Engineer: The target is a TetR family transcriptional regulator from Nocardia, or possibly one domain of it: MRGNDSGSDPKSVMRLGFELAIVLLDATEAVATQALERLEVAAGDWARDGVPIDTVQHAIHRGVKVSLDRIDPTGERGCADRAFLVDMLDLLTSTVSRAYVAAIQDP

The starting design is a 65-residue minibinder: SRLLLAFFFLAFFAYYIIETMPEEAAEQVLEALEELAEEEEGEARELVEEAKREYRRRIRRRRRQ

Predicted complex (target, then binder):
Amino acid sequence: MRGNDSGSDPKSVMRLGFELAIVLLDATEAVATQALERLEVAAGDWARDGVPIDTVQHAIHRGVKVSLDRIDPTGERGCADRAFLVDMLDLLTSTVSRAYVAAIQDP
Amino acid sequence: SRLLLAFFFLAFFAYYIIETMPEEAAEQVLEALEELAEEEEGEARELVEEAKREYRRRIRRRRRQ
Repeated sequence: MRGNDSGSDPKSVMRLGFELAIVLLDATEAVATQALERLEVAAGDWARDGVPIDTVQHAIHRGVKVSLDRIDPTGERGCADRAFLVDMLDLLTSTVSRAYVAAIQDP
Repeated sequence: SRLLLAFFFLAFFAYYIIETMPEEAAEQVLEALEELAEEEEGEARELVEEAKREYRRRIRRRRRQ
């Protein structure tokens, strides 16, 4: 496997995803804001590399679908978990969209 | 729960790699998850182990054509 010039390798990208995931386990607002900022930077890099925004949005939705399959559909916790996943979907898609628009406007 | 949302982030990045990188990258994702599982304890380790199981299932489905 030869990287061409992306500067990102699969392990580094997966570790970034893990670092962002750990933020959610810690549950502090300052760390969560920092994680979204790191995602926005990464999405900007993806935009400059020519990755179609559709590809990124599909990955987000596949992640949501898998997560939804693991929610207990009954009770107050299931409802809260679904609502939070929808909120995260909104945040992530907005973050990616903002990064892509910014890349177009400030090449 | 927060473990669930953290799992969502891992799944998102794994699918991003599957969609954007060569087929060989799938093995590197598994290697990264295995390394993370050895580095972590408690809830973080549970998160990684669950992601590994889900990722293996998705790879197996894709390879069946």

What does the site look like?

Analyst: It is mostly helical and hydrophobic. The binder's first helix lies among target residues such as Ala21, Leu25, Trp46 and Leu92, while its second and third helices reach the target's Lys11, Arg15 and Arg70. All structures and binding outcomes here are computational estimates, and none has been measured.

Engineer: Does the binder's Phe12 to Ala improve binding?

Analyst: No, a regression is predicted. Phe12 rests against the target's Leu39, Trp46, Val56, Ala59 and Ile60, a pocket that a methyl group probably cannot fill. The variant has no reliable pose, so the starting design remains the parent sequence.

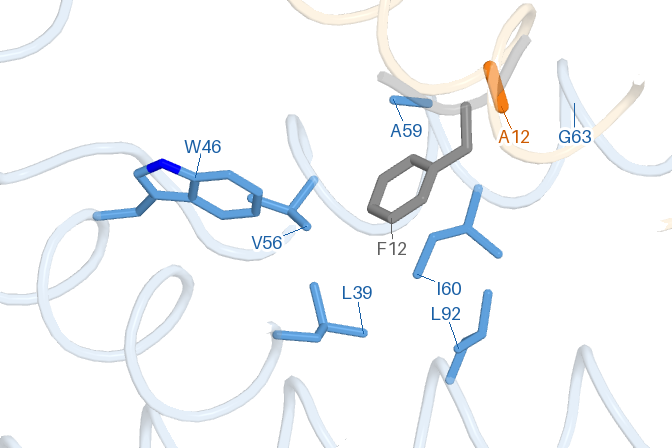
Phe12 to Ala, overlaid on the earlier design's pose near target Leu39, Trp46 and Ile60, with the old side chain gray, the new one orange and target residues blue. Here and below, any dashes link polar atoms that lie close in one sampled model; only those that persist from model to model count as bonds in the text.

Engineer: Gain, loss or no change from Arg58 to Met, in the third helix?

Analyst: A predicted gain, and it is kept. Arg58 only grazes the target's Val66, and Met58 makes no consistent contact, though binder Phe13 now reaches target Leu39. Shedding positive charge near an arginine-rich surface may help, but direct contacts don't explain the result.

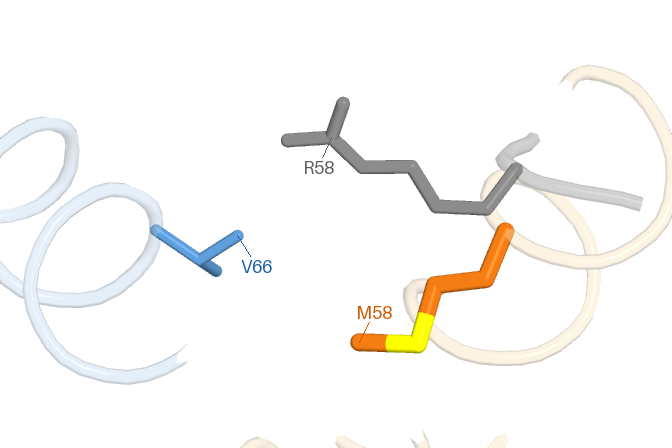
Arg58 to Met, with target Val66.

Engineer: Is Met21 to Tyr enhancing, neutral or detrimental for affinity?

Analyst: Enhancing, as modelled. In the loop after the first helix, Met21 touches the target's Asp9, Pro10 and Val13. Tyrosine keeps those contacts and adds a hydrogen bond to the backbone of target Ser8, which plausibly outweighs a lost salt bridge between binder Glu35 and target Arg15. Tyr21 joins the parent sequence.

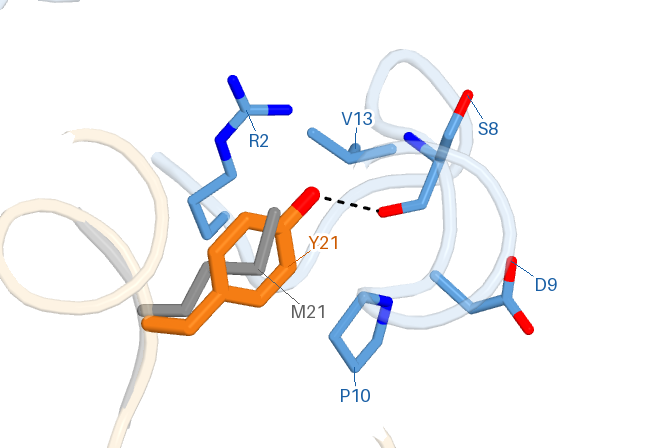
Met21 to Tyr, with target Ser8, Asp9, Pro10 and Val13.

Engineer: Is Arg2 to Met an improvement?

Analyst: No, a large regression is predicted, so Arg2 stays. At the start of the first helix, it lies against target Leu25 and hydrogen-bonds to its backbone. Methionine cannot donate that bond and contacts target Phe84 instead. Binder Glu39 also loses its salt bridge to target Arg15, so the cost may be shared.

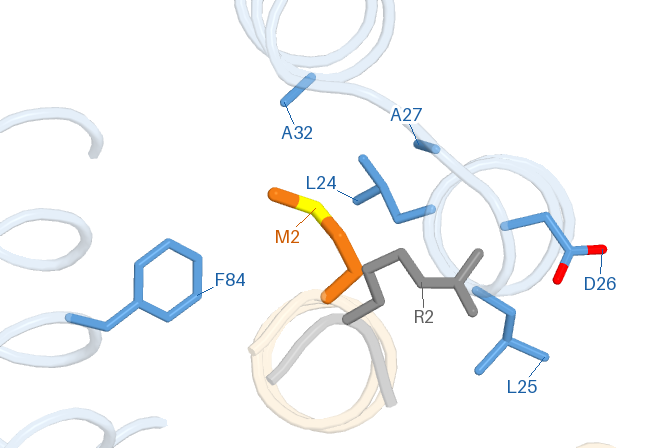
Arg2 to Met, with target Leu25, Ala27 and Phe84.

Engineer: Gain, loss or no change from Ala6 to Phe?

Analyst: A large computed loss, and it is discarded. Ala6 sits on the first helix against the target's Ala21 and Leu25. With phenylalanine, no dependable pose emerges, which suggests too little room for a ring.

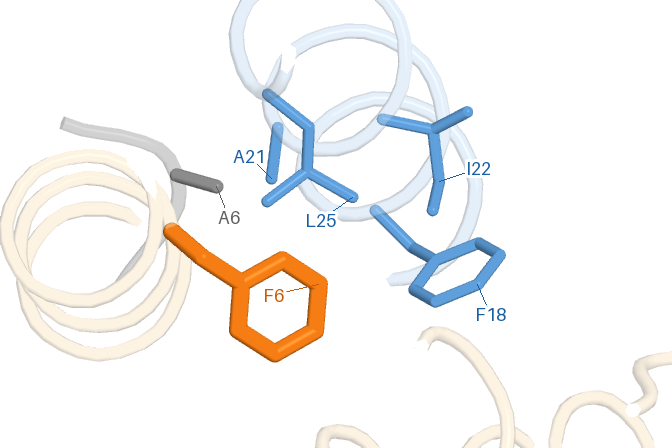
Ala6 to Phe, with target Phe18, Ala21, Ile22 and Leu25.

Engineer: How would you classify Gln28 to Tyr, in the second helix?

Analyst: Detrimental to predicted affinity, so glutamine stays. Gln28 lies against the target's Pro10 and Lys11, whereas tyrosine only brushes Lys11. Binder Ala25 also loses target Pro10, and binder Leu36 loses target Arg15. The rigid ring may seat this helix less well.

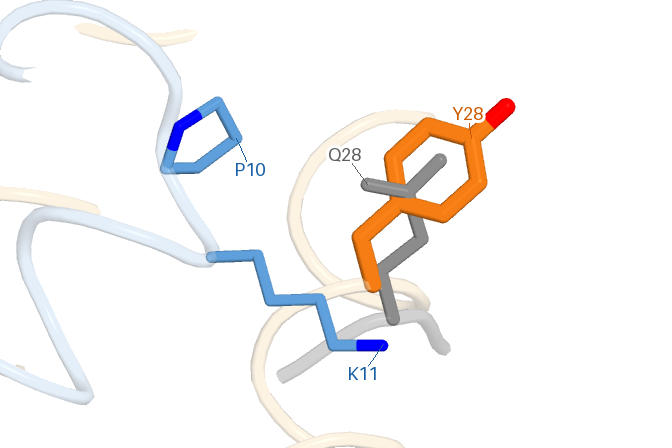
Gln28 to Tyr, with target Pro10 and Lys11.

Engineer: Does Ala32 to Val, one turn along, improve binding?

Analyst: Yes, an improvement is predicted, and it carries forward. Alanine touches target Lys11, while valine spans both Lys11 and Arg15, probably using the hydrocarbon stems of those charged side chains. Other contacts shift both ways: binder Phe8 gains target Met88, for example, while binder Glu35 loses its salt bridge to Lys11.

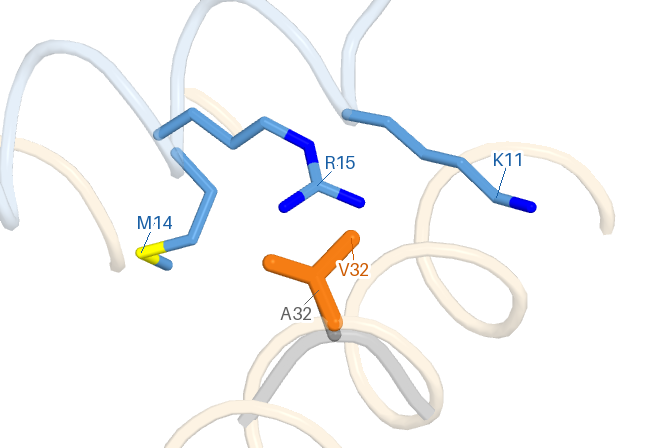
Ala32 to Val, with target Lys11, Met14 and Arg15.

Engineer: Gain, loss or no change from Ala44 to Gly?

Analyst: An expected loss, so alanine remains. Either residue at this third-helix position only skims the target's Ile22 and Leu25, though binder Leu10 loses contact with target Gly17. Glycine tends to destabilize helices, so the cost may lie in the binder's own fold.

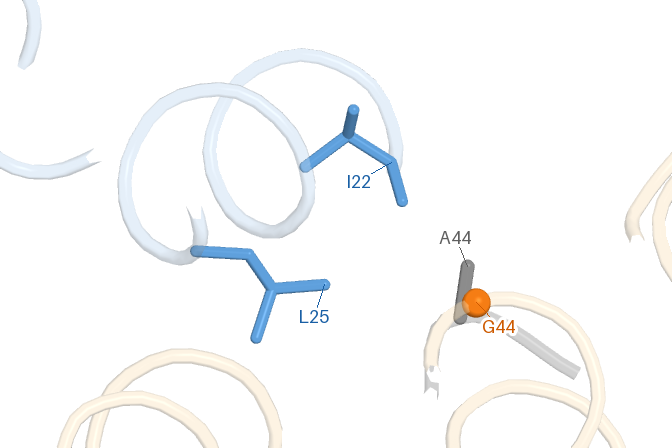
Ala44 to Gly, with target Ile22 and Leu25.

Engineer: Is Ala25 to Glu enhancing, neutral or detrimental?

Analyst: Enhancing in the prediction, and it enters the parent sequence. Both residues, early in the second helix, make only glancing contact with target Pro10. Elsewhere, binder Arg61 no longer sits close to the like-charged target Arg62. A better charge balance is possible, but no new contact accounts for the gain.

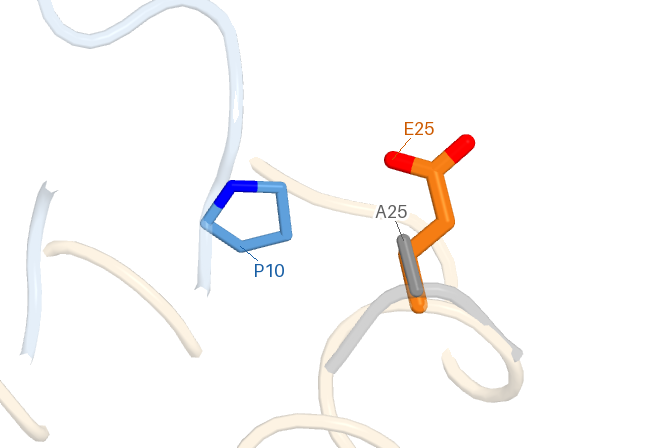
Ala25 to Glu, with target Pro10.

Engineer: Back in the first helix, does Tyr15 to Ala improve binding?

Analyst: No, predicted binding is about the same, and tyrosine stays. Tyr15 covers the target's Ala59, Arg62 and Gly63, and alanine still reaches Ala59 and Arg62. Binder Leu4 loses target Ser67 and the Arg61 charge pairing returns, with little net effect. The ring appears to contribute little.

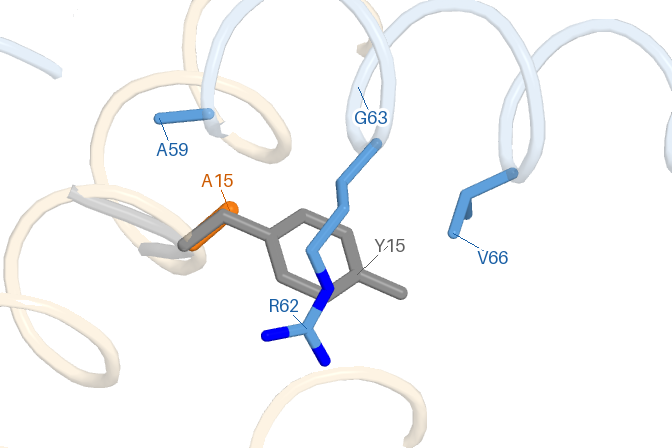
Tyr15 to Ala, with target Ala59, Arg62 and Gly63.

Engineer: Gain, loss or no change from Tyr15 to Phe?

Analyst: No real change is computed, so the parent sequence stands. Phenylalanine keeps tyrosine's contacts and adds target Val66. With alanine also tolerated, neither the hydroxyl nor the bulk seems important here.

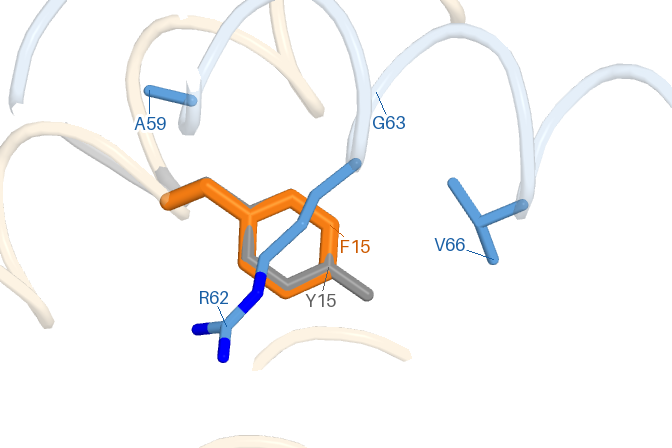
Tyr15 to Phe, with target Ala59, Arg62, Gly63 and Val66.

Engineer: How does Ala6 to Phe rate now that the parent sequence has Val32 and Glu25?

Analyst: Strongly detrimental to modelled affinity, and again rejected. This time there is a pose, with the ring adding the target's Phe18 and Ile22 to Ala21 and Leu25. However, binder Phe8 loses target Leu85, Leu10 loses target Gly17, and Glu50 stops packing against target Arg70. Despite some new contacts elsewhere, the ring probably wedges the helix out of its best fit.

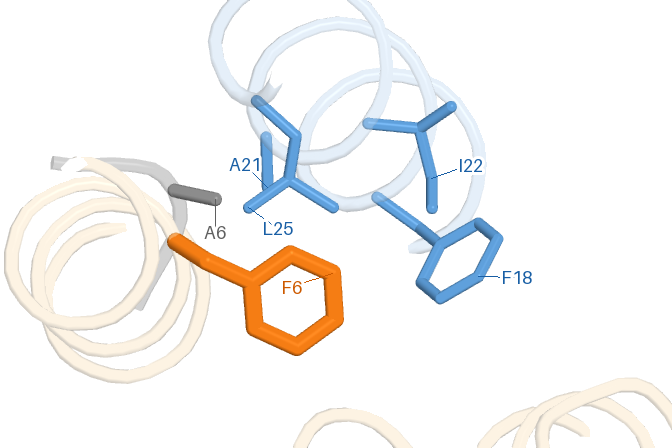
Ala6 to Phe, with target Phe18, Ala21, Ile22 and Leu25.

Engineer: Is the neighbouring Phe7 to Ser an improvement?

Analyst: No, a predicted regression, and it is dropped. Phe7 lies across the target's Val66, Ser67 and Arg70. Serine trades that packing for a hydrogen bond to Arg70, which apparently cannot replace a broad nonpolar face.

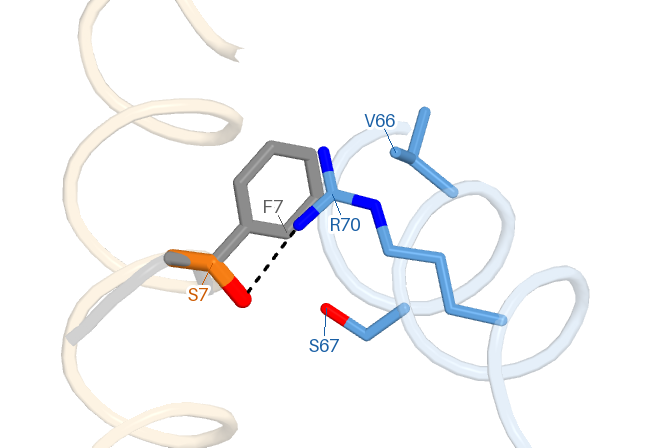
Phe7 to Ser, with target Val66, Ser67 and Arg70.

Engineer: Gain, loss or no change from Ile17 to Val?

Analyst: A computed loss, so isoleucine stays. Late in the first helix, it reaches the target's Val13 and Met14, while the shorter valine reaches only Val13. Binder Leu10 and Ala14 pick up Met14, but binder Tyr55 loses it. Isoleucine's extra carbon seems to matter for the fit.

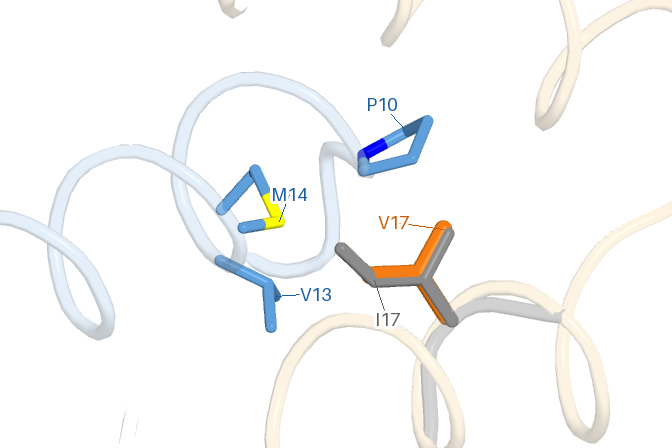
Ile17 to Val, with target Val13 and Met14.

Engineer: How would you classify Phe7 to Tyr?

Analyst: Detrimental to expected affinity, and not kept. Tyrosine touches the same target residues, Val66, Ser67 and Arg70, so local contacts don't explain it. Elsewhere, binder Leu10 loses target Gly17 and binder Glu19 gains target His58. Taken with serine, this suggests the position prefers a wholly nonpolar side chain.

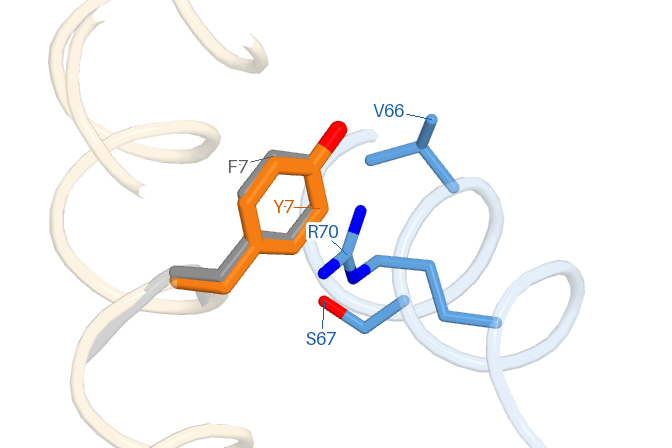
Phe7 to Tyr, with target Val66, Ser67 and Arg70.

Engineer: Does Phe9 to Ile improve binding?

Analyst: Yes, an improvement is predicted, and it is adopted. Both first-helix side chains touch the target's Leu20, Leu24 and Leu92, but isoleucine exchanges Met88 for Ala21. Binder Phe8 gains target Leu89, Leu5 trades target Leu24 for Leu85, and Glu54 forms a salt bridge with target Arg70, although binder Arg2 loses its backbone hydrogen bond. The smaller side chain may let the helix settle more snugly.

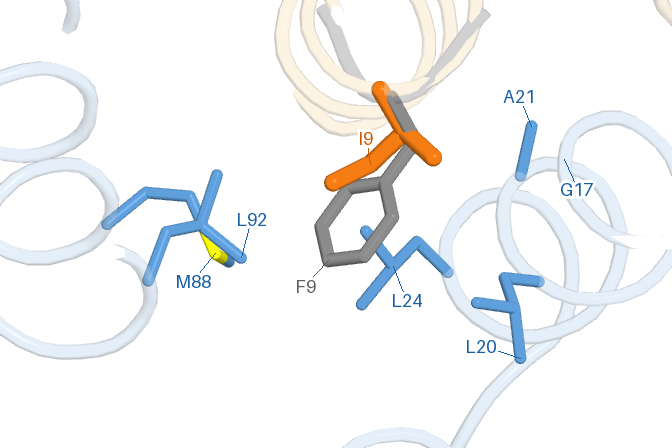
Phe9 to Ile, with target Leu20, Ala21, Leu24, Met88 and Leu92.

Engineer: Which design is best overall?

Analyst: The one combining Phe9 to Ile, Met21 to Tyr, Ala25 to Glu, Ala32 to Val and Arg58 to Met. It is predicted to bind far better than the start, with a confidently modelled interface: SRLLLAFFILAFFAYYIIETYPEEEAEQVLEVLEELAEEEEGEARELVEEAKREYRRMIRRRRRQ

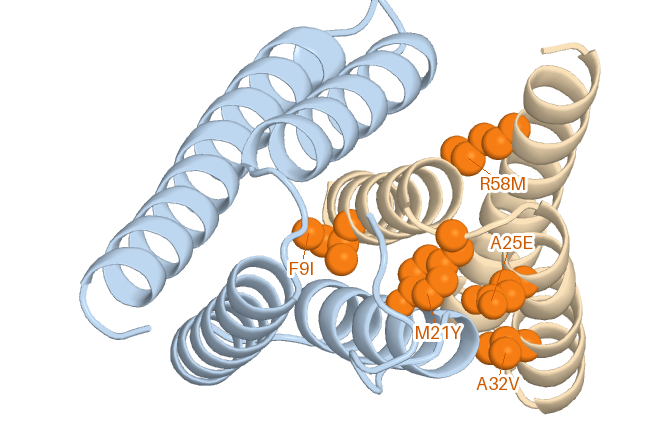
The final complex, with the target pale blue, the binder pale orange and the substituted side chains as orange spheres.

Engineer: What does this target want from a binder?

Analyst: The predictions favor a hydrophobic first helix with side chains sized to each spot. On the binder, that means Phe12 in the pocket by target Trp46, Phe7 across target Val66 and Arg70, Ile9 among the target's leucines, Ile17 against target Met14, and a small Ala6. Binder Phe8 and Phe13 also pack extensively, though neither is varied here, while position 15 is tolerant.

Around that core, they favor Arg2 by target Leu25, Tyr21 bonding to the backbone of target Ser8, and Val32 against target Lys11 and Arg15. Binder glutamates pair with the target's basic residues, and Glu25 and Met58 are preferred, perhaps for their effect on charge. The predictions argue against a bulky ring at binder position 6 or 28, shrinking 12 or 17, serine or tyrosine at 7, methionine at 2, and glycine at 44.